The starting design is an antibody Fv directed at a DUF5678 domain-containing protein from a Gemmatimonadota bacterium.

Target: MDKDYVKEVIEGLGGAKVLMDEMDEYHEIVARMRKERPSLVERHPDKWVAMGQKGVLAIGDSMDEVLREVESQGLHGTDVVMDFLDTDPPLLIL

Starting design: VH: QVQLKQSGPGLVQPGGSLSITCTVSGFSLTSYGVHWVRQSPGKGLEWLGVIRPSGKTYYNTPFTSRLSINKDNSKSQVFFKMNSLQSNDTAIYYCARNEIETLPAMGYWGQGTLVTVSA VL: DIQMTQSPVILSVSPGERVSFSCRASQSVDIFFHWYQQRTNGSPRLLIKYAVLDESGIPSRFSGSGSGTDFTLSINSVESEDIADYYCQQTFLRPYTFGAGTKLELK

Modelled complex:
């Protein structure tokens, strides 16, 4: 890991406050996905899902399909949490 | 120089309440967040929560029902209160300041407050 | 919650030796990873922040490396004052979790 890269991440556009706000937003999306995942697996087994801060943005048969739908809404993949709704999931380390 | 000084040790009865005051100097509570961390033989170092410059608080989930963190910016004091203590809450409790404003890396620590909950 | 697994539990070395401490996160924590030293009866002391950045006043013999899930703290020449417990911490997602620690002792 390059020290200059780390400094740039921390001191990027808007500085530490903007970075922390972005991390808080991501945390909220992760928490929402965790809460809703059991219901989503039941309703959409073996589908890809993209979750945003306000809820599910797209569901589809492939990651590429879901990402295209997210992008069609004017968002980037970095604005969402994507997950595969595996009906028999392996042990995941997140 | 940056300092965080904690109020002294506590002996708490089971079911009792714990209050710790962290008095800070060398920085403003309107500029930096303050975290609370405890250390016990059973659980090691355990993050309990944070109060940010804005006054926004975040708590570790098991503690949300019994932990309250508040502050008085003008007095440079952060107040930690936890209710319903049991023997497994026996620990050293620390306040610690963010290294960078709201971005957590705990660069400055209080001296710790030993809290013993009698068995 | 993100689990932080430190290994080994104890490191026993002679003065002047190079040592490395390992910490693994149960998921990626990017650069939001820190190392602390704690001497007997002392408070934790931040050594390395954001995986690789030295905290002010830390001896140059300490260095951090890694990103994502695998992180290493190194002391290139151990001194007697380095006898302490060493802890890793992630601050990527709340709750911010610590490893169980590695004890450094001298032979």
């Amino acid at each position: 890991m390059d020290k200059d890269y780390v400094k740039e991440v921390i001191e990027g556009l808007g500085g530490a406050k903007v970075l922390m706000d972005e991390m808080d937003e991501y945390h909220e999306i992760v928490a929402r996905m965790r809460k809703e995942r059991p219901s989503l697996v039941e309703r959409h087994p073996d589908k890809w899902v993209a979750m945003g801060q306000k809820g599910v943005l797209a569901i589809g048969d492939s990651m590429d399909e879901v990402l295209r739908e997210v992008e069609s809404q004017g968002l980037h993949g970095t604005d969402v949490v994507m997950d595969f709704l595996d009906t028999d999931p392996p042990l995941l380390i997140l | 120089q940056v300092q965080l000084k904690q109020s002294g040790p506590g002996l708490v009865q089971p079911g009792g309440s714990l209050s710790i005051t962290c008095t800070v100097s060398g920085f403003s509570l309107t500029s930096y967040g303050v975290h609370w961390v405890r250390q016990s033989p059973g659980k090691g170092l355990e993050w309990l929560g944070v109060i940010r410059p804005s006054g926004k608080t975040y708590y570790n989930t098991p503690f949300t029902s019994r932990l309250s963190i508040n502050k008085d910016n003008s007095k440079s004091q952060v107040f930690f209160k936890m209710n319903s203590l049991q023997s497994n809450d026996t620990a050293i409790y620390y306040c610690a300041r963010n290294e960078i404003e709201t971005l957590p890396a705990m660069g400055y620590w209080g001296q710790g407050t030993l809290v013993t909950v009698s068995a | 919650d993100i689990q932080m697994t430190q290994s080994p539990v104890i490191l026993s070395v002679s003065p002047g030796e190079r040592v490395s401490f390992s910490c693994r996160a149960s998921q990626s924590v990017d650069i939001f990873f820190h190392w602390y030293q704690q001497r007997t009866n002392g408070s934790p002391r931040l050594l390395i922040k954001y995986a690789v950045l030295d905290e002010s006043g830390i001896p140059s013999r300490f260095s951090g490396s890694g990103s994502g899930t695998d992180f290493t703290l190194s002391i290139n020449s151990v001194e007697s004052e380095d006898i302490a417990d060493y802890y890793c911490q992630q601050t990527f997602l709340r709750p911010y979790t610590f490893g169980a620690g590695t004890k450094l002792e001298l032979k």

Heavy- and light-chain residues carry the prefixes H: and L: and are numbered sequentially along each chain; target residues have no prefix. All structures and binding effects here are predictions, not measurements.

The light chain supplies most of the contact. L:I31, L:Y50, L:V52 and L:L53 cover the target's N-terminal stretch around V6, and L:D54 pairs with K3. L:F32 rests on L19 and M23, while CDR-L3 lies against Y26 and H27. The heavy chain gathers around M20, and both H:R52 and L:R94 form salt bridges with D24.

## Variant 1

With H:L103V and L:F92I, the modelled interface deteriorates sharply. In the parent sequence, H:L103 of CDR-H3 packs on A16, L19 and M20, and L:F92 of CDR-L3 on Y26. Smaller, β-branched side chains may not reach these surfaces, but the variant has no reliable placement to inspect. It is discarded.

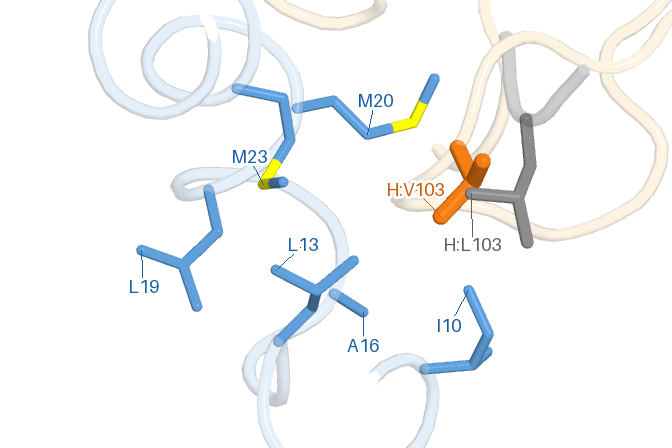
H:L103V near A16, L19 and M20, with the old side chain gray, the new one orange and target residues blue. Here and below, any dashes link polar atoms that lie close in one sampled model; some don't hold up in repeat predictions, and the text doesn't count them.

## Variant 2

H:Y58T and L:F32W together improve the modelled interface. In CDR-H2, a tyrosine that grazes D24 becomes a threonine with no persistent contact. In CDR-L1, tryptophan leaves L19, keeps M23, adds I10, L13 and H27, and hydrogen-bonds to H27. Its broad ring and NH group plausibly suit this greasy patch with a polar edge, though neither replacement is tested alone.

The binder also shifts: H:R52 and H:K56 now pair with D21, while H:R52 and H:T102 stop packing on M20 and H:L103 leaves A16. This variant becomes the parent sequence.

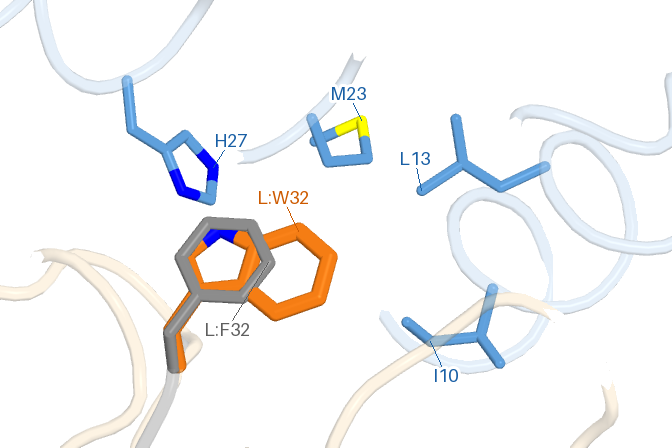
L:F32W among I10, L13, M23 and H27, with the old binder laid onto the new pose.

## Variant 3

Combining L:F92Y and L:Y96R makes the modelled interface deteriorate severely. In the parent, L:F92 now packs on H27 and V30 and makes a backbone hydrogen bond to H27, while L:Y96 hydrogen-bonds to D24. Arginine might seem a natural partner for aspartate, but no dependable pose emerges, so charge matching alone appears insufficient.

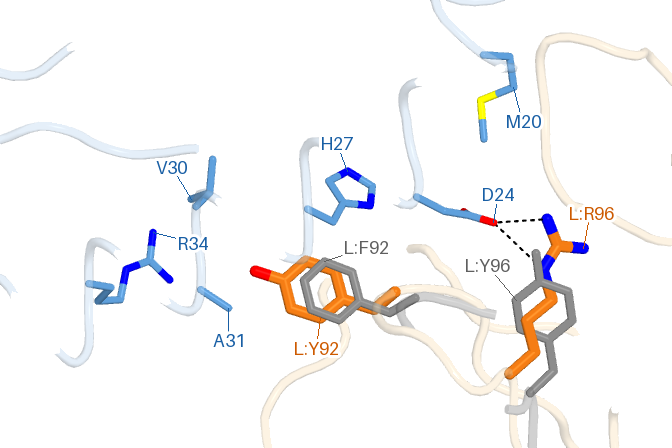
L:F92Y and L:Y96R near D24, H27 and V30.

## Variant 4

Under H:N98Y and L:F92H, the modelled interface deteriorates greatly. The CDR-H3 asparagine only brushes M20, whereas tyrosine packs on V18. The histidine loses H27 and V30, and its backbone bonds to K17 instead. In this displaced pose H:R52 moves to E22 and the salt bridges to D21 vanish. The new contacts apparently fail to repay the lost ones.

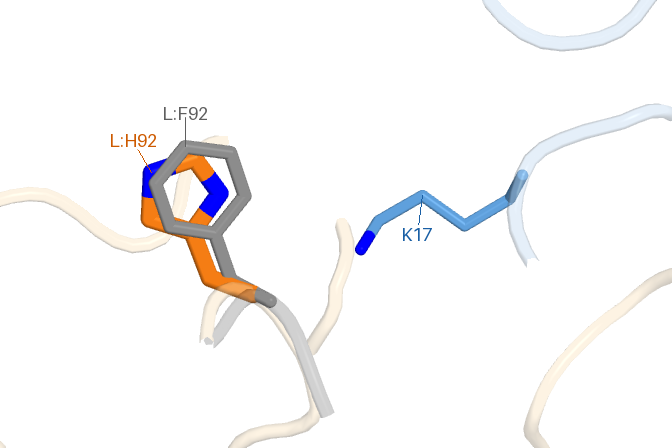
L:F92H beside K17, with the old binder laid onto the new pose.

## Variant 5

L:V52Y with L:L93A brings a steep deterioration of the modelled interface. The CDR-L2 valine normally fits against M1, K3 and V6, and the CDR-L3 leucine against H27, E28 and A31. Tyrosine may crowd the first site and alanine underfill the second, although no trustworthy pose confirms either.

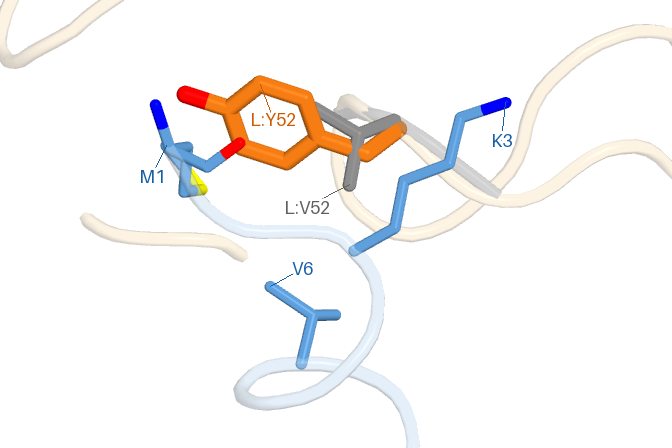
L:V52Y near M1, K3 and V6, with the variant laid onto the earlier pose.

## Variant 6

The replacements are H:H35M, H:N98S, L:A51V and L:Y96F, and the modelled interface deteriorates markedly. In the parent, H:H35 of CDR-H1 packs on M20, while H:N98 and L:A51 contribute little direct contact. Phenylalanine lacks the hydroxyl that L:Y96 can offer D24, a likely cost, but the binder finds no clear placement and the cause stays open.

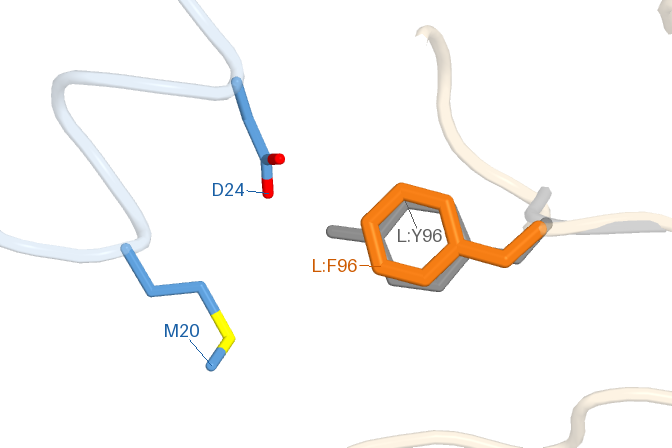
L:Y96F near M20 and D24.

## Variant 7

Pairing H:V50F with L:F92Q causes the modelled interface to deteriorate badly, leaving no credible pose. H:V50 in CDR-H2 sits at the fringe of M20, where a ring may lack room. Glutamine meanwhile puts a flexible, polar chain where phenylalanine covers H27 and V30.

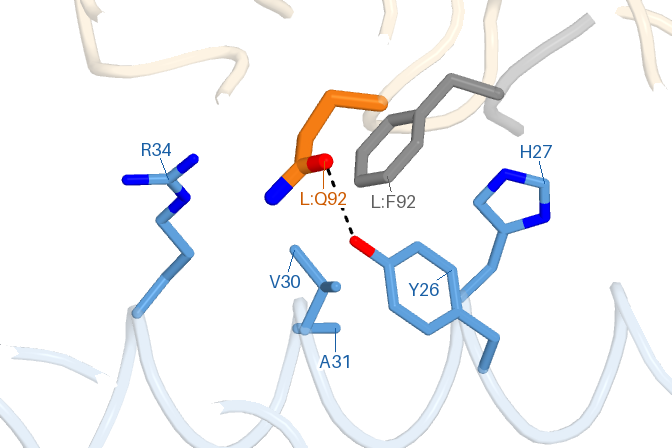
L:F92Q near H27 and V30.

## Variant 8

With H:N98S, L:F92S, L:L93V and L:R94K, the modelled interface deteriorates by a wide margin. Besides altering H:N98 near M20, this trims the CDR-L3 side chains covering H27, E28, V30 and A31. Lysine keeps the charge of L:R94 but lacks the forked guanidinium group that suits pairing with both D21 and D24. The pose is too uncertain to separate these effects.

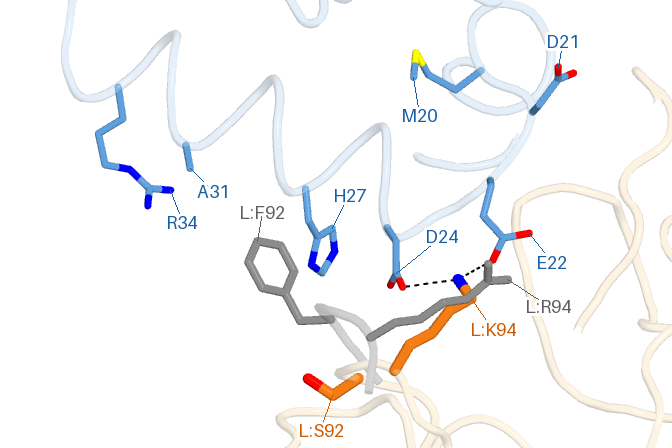
L:R94K and L:F92S near D21, D24 and H27.

## Variant 9

L:D30S, L:I31K, L:L53F and L:R94N make the modelled interface deteriorate drastically. They remove the charges that pair L:D30 with R34 and L:R94 with D21 and D24. They also put lysine where isoleucine meets the nonpolar M1, V6 and I10, and enlarge the leucine lying on K3, V6 and K7. Any of these could explain the absence of a settled pose.

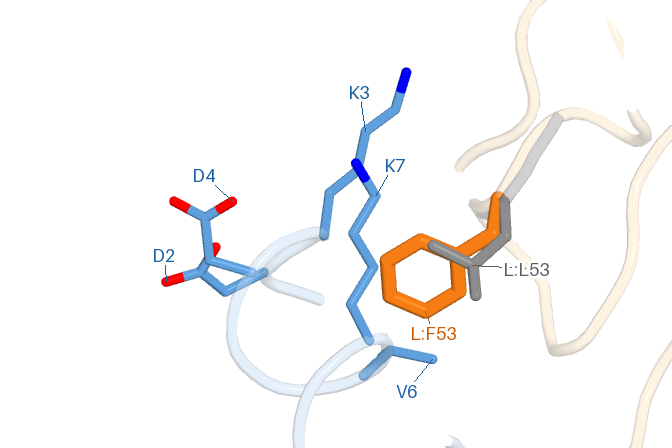
L:L53F near K3, V6 and K7, with the variant laid onto the earlier pose.

## Variant 10

Introducing H:H35F, H:R52Y, L:S28Y and L:F92L leads to a major deterioration of the modelled interface. Tyrosine cannot reproduce the H:R52 salt bridge to D21, and leucine offers H27 and V30 no flat ring. Bulk also grows at H:H35, on M20, and at L:S28, which skims R34. No reliable arrangement shows which matters most.

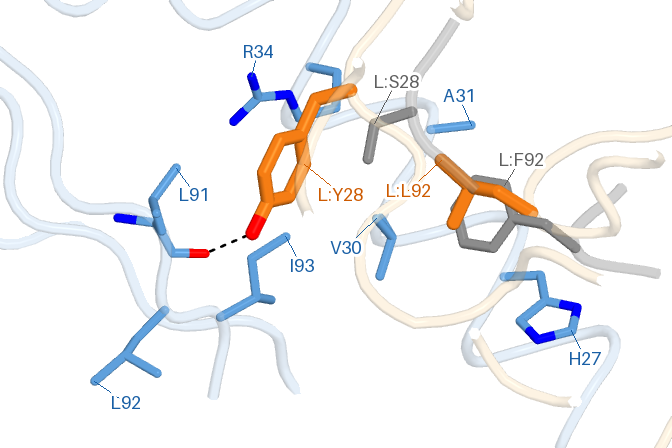
L:F92L and L:S28Y near H27, V30 and R34.

## Variant 11

Given H:T102N, L:W32Y, L:Y50N and L:L93V, the modelled interface deteriorates heavily and the pose is unresolved. In the parent, H:T102 lies along K17, V18 and L19, hydrogen-bonding to the backbones of V18 and M20. The light-chain replacements all shrink packing residues, including both aromatics on I10, so lost nonpolar coverage is a reasonable suspect.

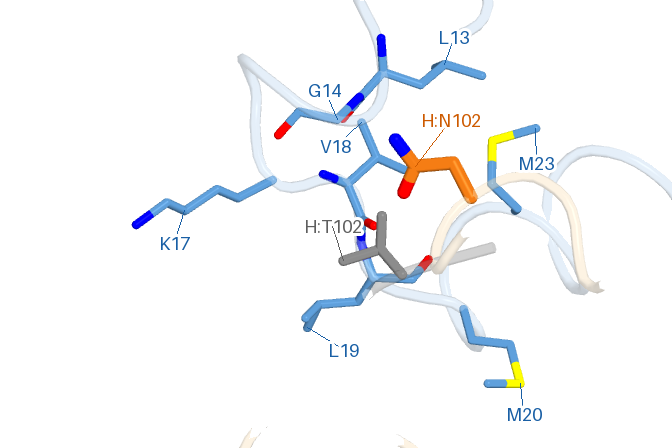
H:T102N near K17, V18, L19 and M20, with the variant laid onto the earlier pose.

## Variant 12

After L:D30T and L:R94L, the modelled interface deteriorates. Threonine merely grazes R34, where aspartate forms a salt bridge. Leucine still packs on D24 but cannot pair with it or D21, and H:R52 also loses its bridge to D21. A new backbone hydrogen bond from L:S28 to R34 seems too little compensation for the lost charge pairs. The parent sequence stands.

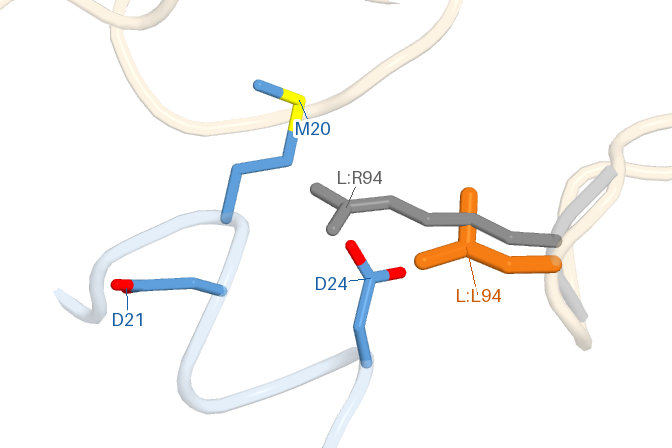
L:R94L near M20, D21 and D24.

## Variant 13

L:A51L plus L:Y96I makes the modelled interface deteriorate sharply, with no convincing pose. L:A51 in CDR-L2 has no lasting target contact, so the contacts say little about leucine there. Isoleucine cannot hydrogen-bond to D24, and this is again a position where giving up tyrosine accompanies a poorer prediction.

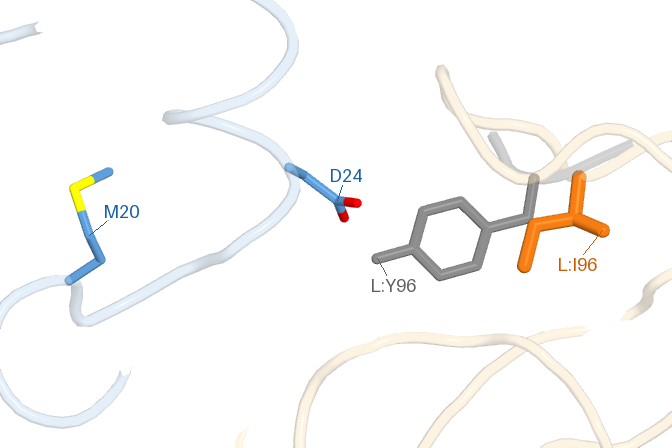
L:Y96I near M20 and D24.

## Variant 14

When H:N98G joins L:L93V, the modelled interface deteriorates severely. Glycine removes little contact with M20 but may loosen CDR-H3, while valine may fall short of H27, E28 and A31. Without a dependable pose, both remain conjectures.

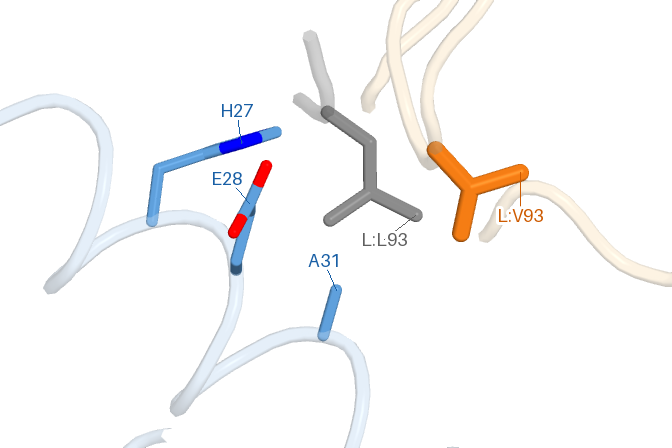
L:L93V near H27, E28 and A31.

## Variant 15

With H:N98I, H:T102G, L:S28P and L:A51V, the modelled interface improves. Proline packs on R34, which serine only skims, and valine gains a contact with M1. The heavy chain loses contact: H:I98 has no steady partner, H:G102 gives up threonine's hydrogen bonds and only brushes V18, L19, M20 and M23, and H:L103 leaves I10.

The added light-chain packing may outweigh these losses, but no replacement is isolated. L:A51V also appears in variant 6, so its companions evidently matter. All four are carried into the new parent sequence.

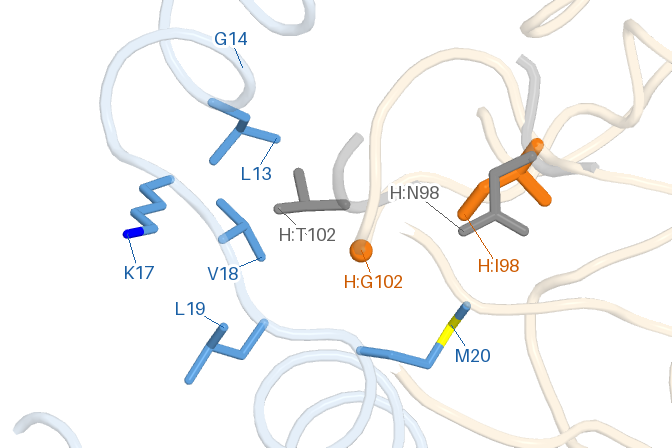
H:T102G and H:N98I near V18, L19 and M20.

## Variant 16

H:R52I, L:D30N, L:V51L and L:L93I cause the modelled interface to deteriorate greatly. The binder shifts: H:I52 lands on E22, L:N30 bonds to the M82 backbone, and the salt bridges to D21 and R34 disappear. L:L51 keeps M1, while L:I93 keeps H27 but trades E28 and A31 for V30. New backbone bonds from H:G102 to K17 and V18 do not rescue the variant, plausibly because the lost charges help position the binder.

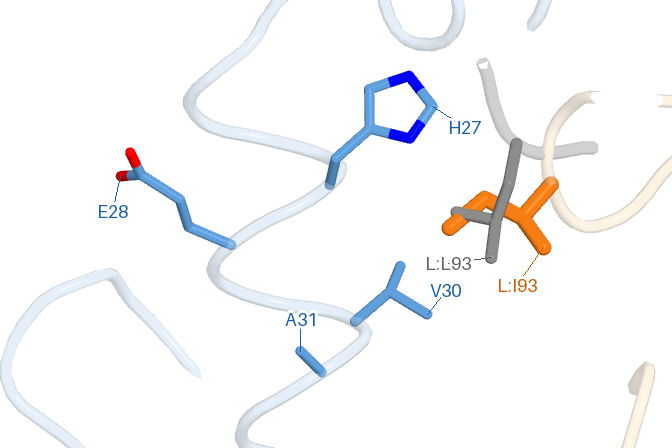
L:L93I near H27, E28, V30 and A31.

## What the predictions favor

The best design overall is variant 15, carrying H:Y58T, H:N98I, H:T102G, L:S28P, L:F32W and L:A51V. Its modelled interface is far better than the starting one, though predicted with only moderate confidence.

Final design: VH: QVQLKQSGPGLVQPGGSLSITCTVSGFSLTSYGVHWVRQSPGKGLEWLGVIRPSGKTTYNTPFTSRLSINKDNSKSQVFFKMNSLQSNDTAIYYCARIEIEGLPAMGYWGQGTLVTVSA VL: DIQMTQSPVILSVSPGERVSFSCRASQPVDIWFHWYQQRTNGSPRLLIKYVVLDESGIPSRFSGSGSGTDFTLSINSVESEDIADYYCQQTFLRPYTFGAGTKLELK

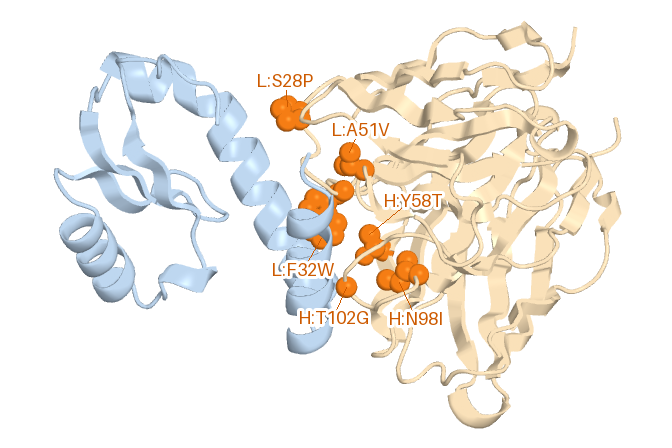
The final complex, with the target pale blue, the binder pale orange and side chains that differ from the start as orange spheres.

The predictions favor a large aromatic, L:W32, against I10, L13, M23 and H27, supported by L:Y50 on I10 and H:L103 on L13. Aliphatic side chains at L:I31, L:V51, L:V52 and L:L53 cover the N-terminal stretch. L:F92 and L:L93 cover the helix from H27 to A31, L:P28 meets R34, and H:H35 and H:P104 rest on M20.

Around this packing, the target appears to want complementary charge: H:R52 and H:K56 for D21, L:R94 for D24 and E28, L:D30 for R34 and L:D54 for K3. L:Y96 adds a hydrogen bond to D24.

Because replacements always come in groups, these preferences are inferences. They argue against neutralizing the charge pairs, shrinking the central aromatics or replacing L:F92, L:L93 or L:Y96, since every variant that does so has a poorer modelled interface.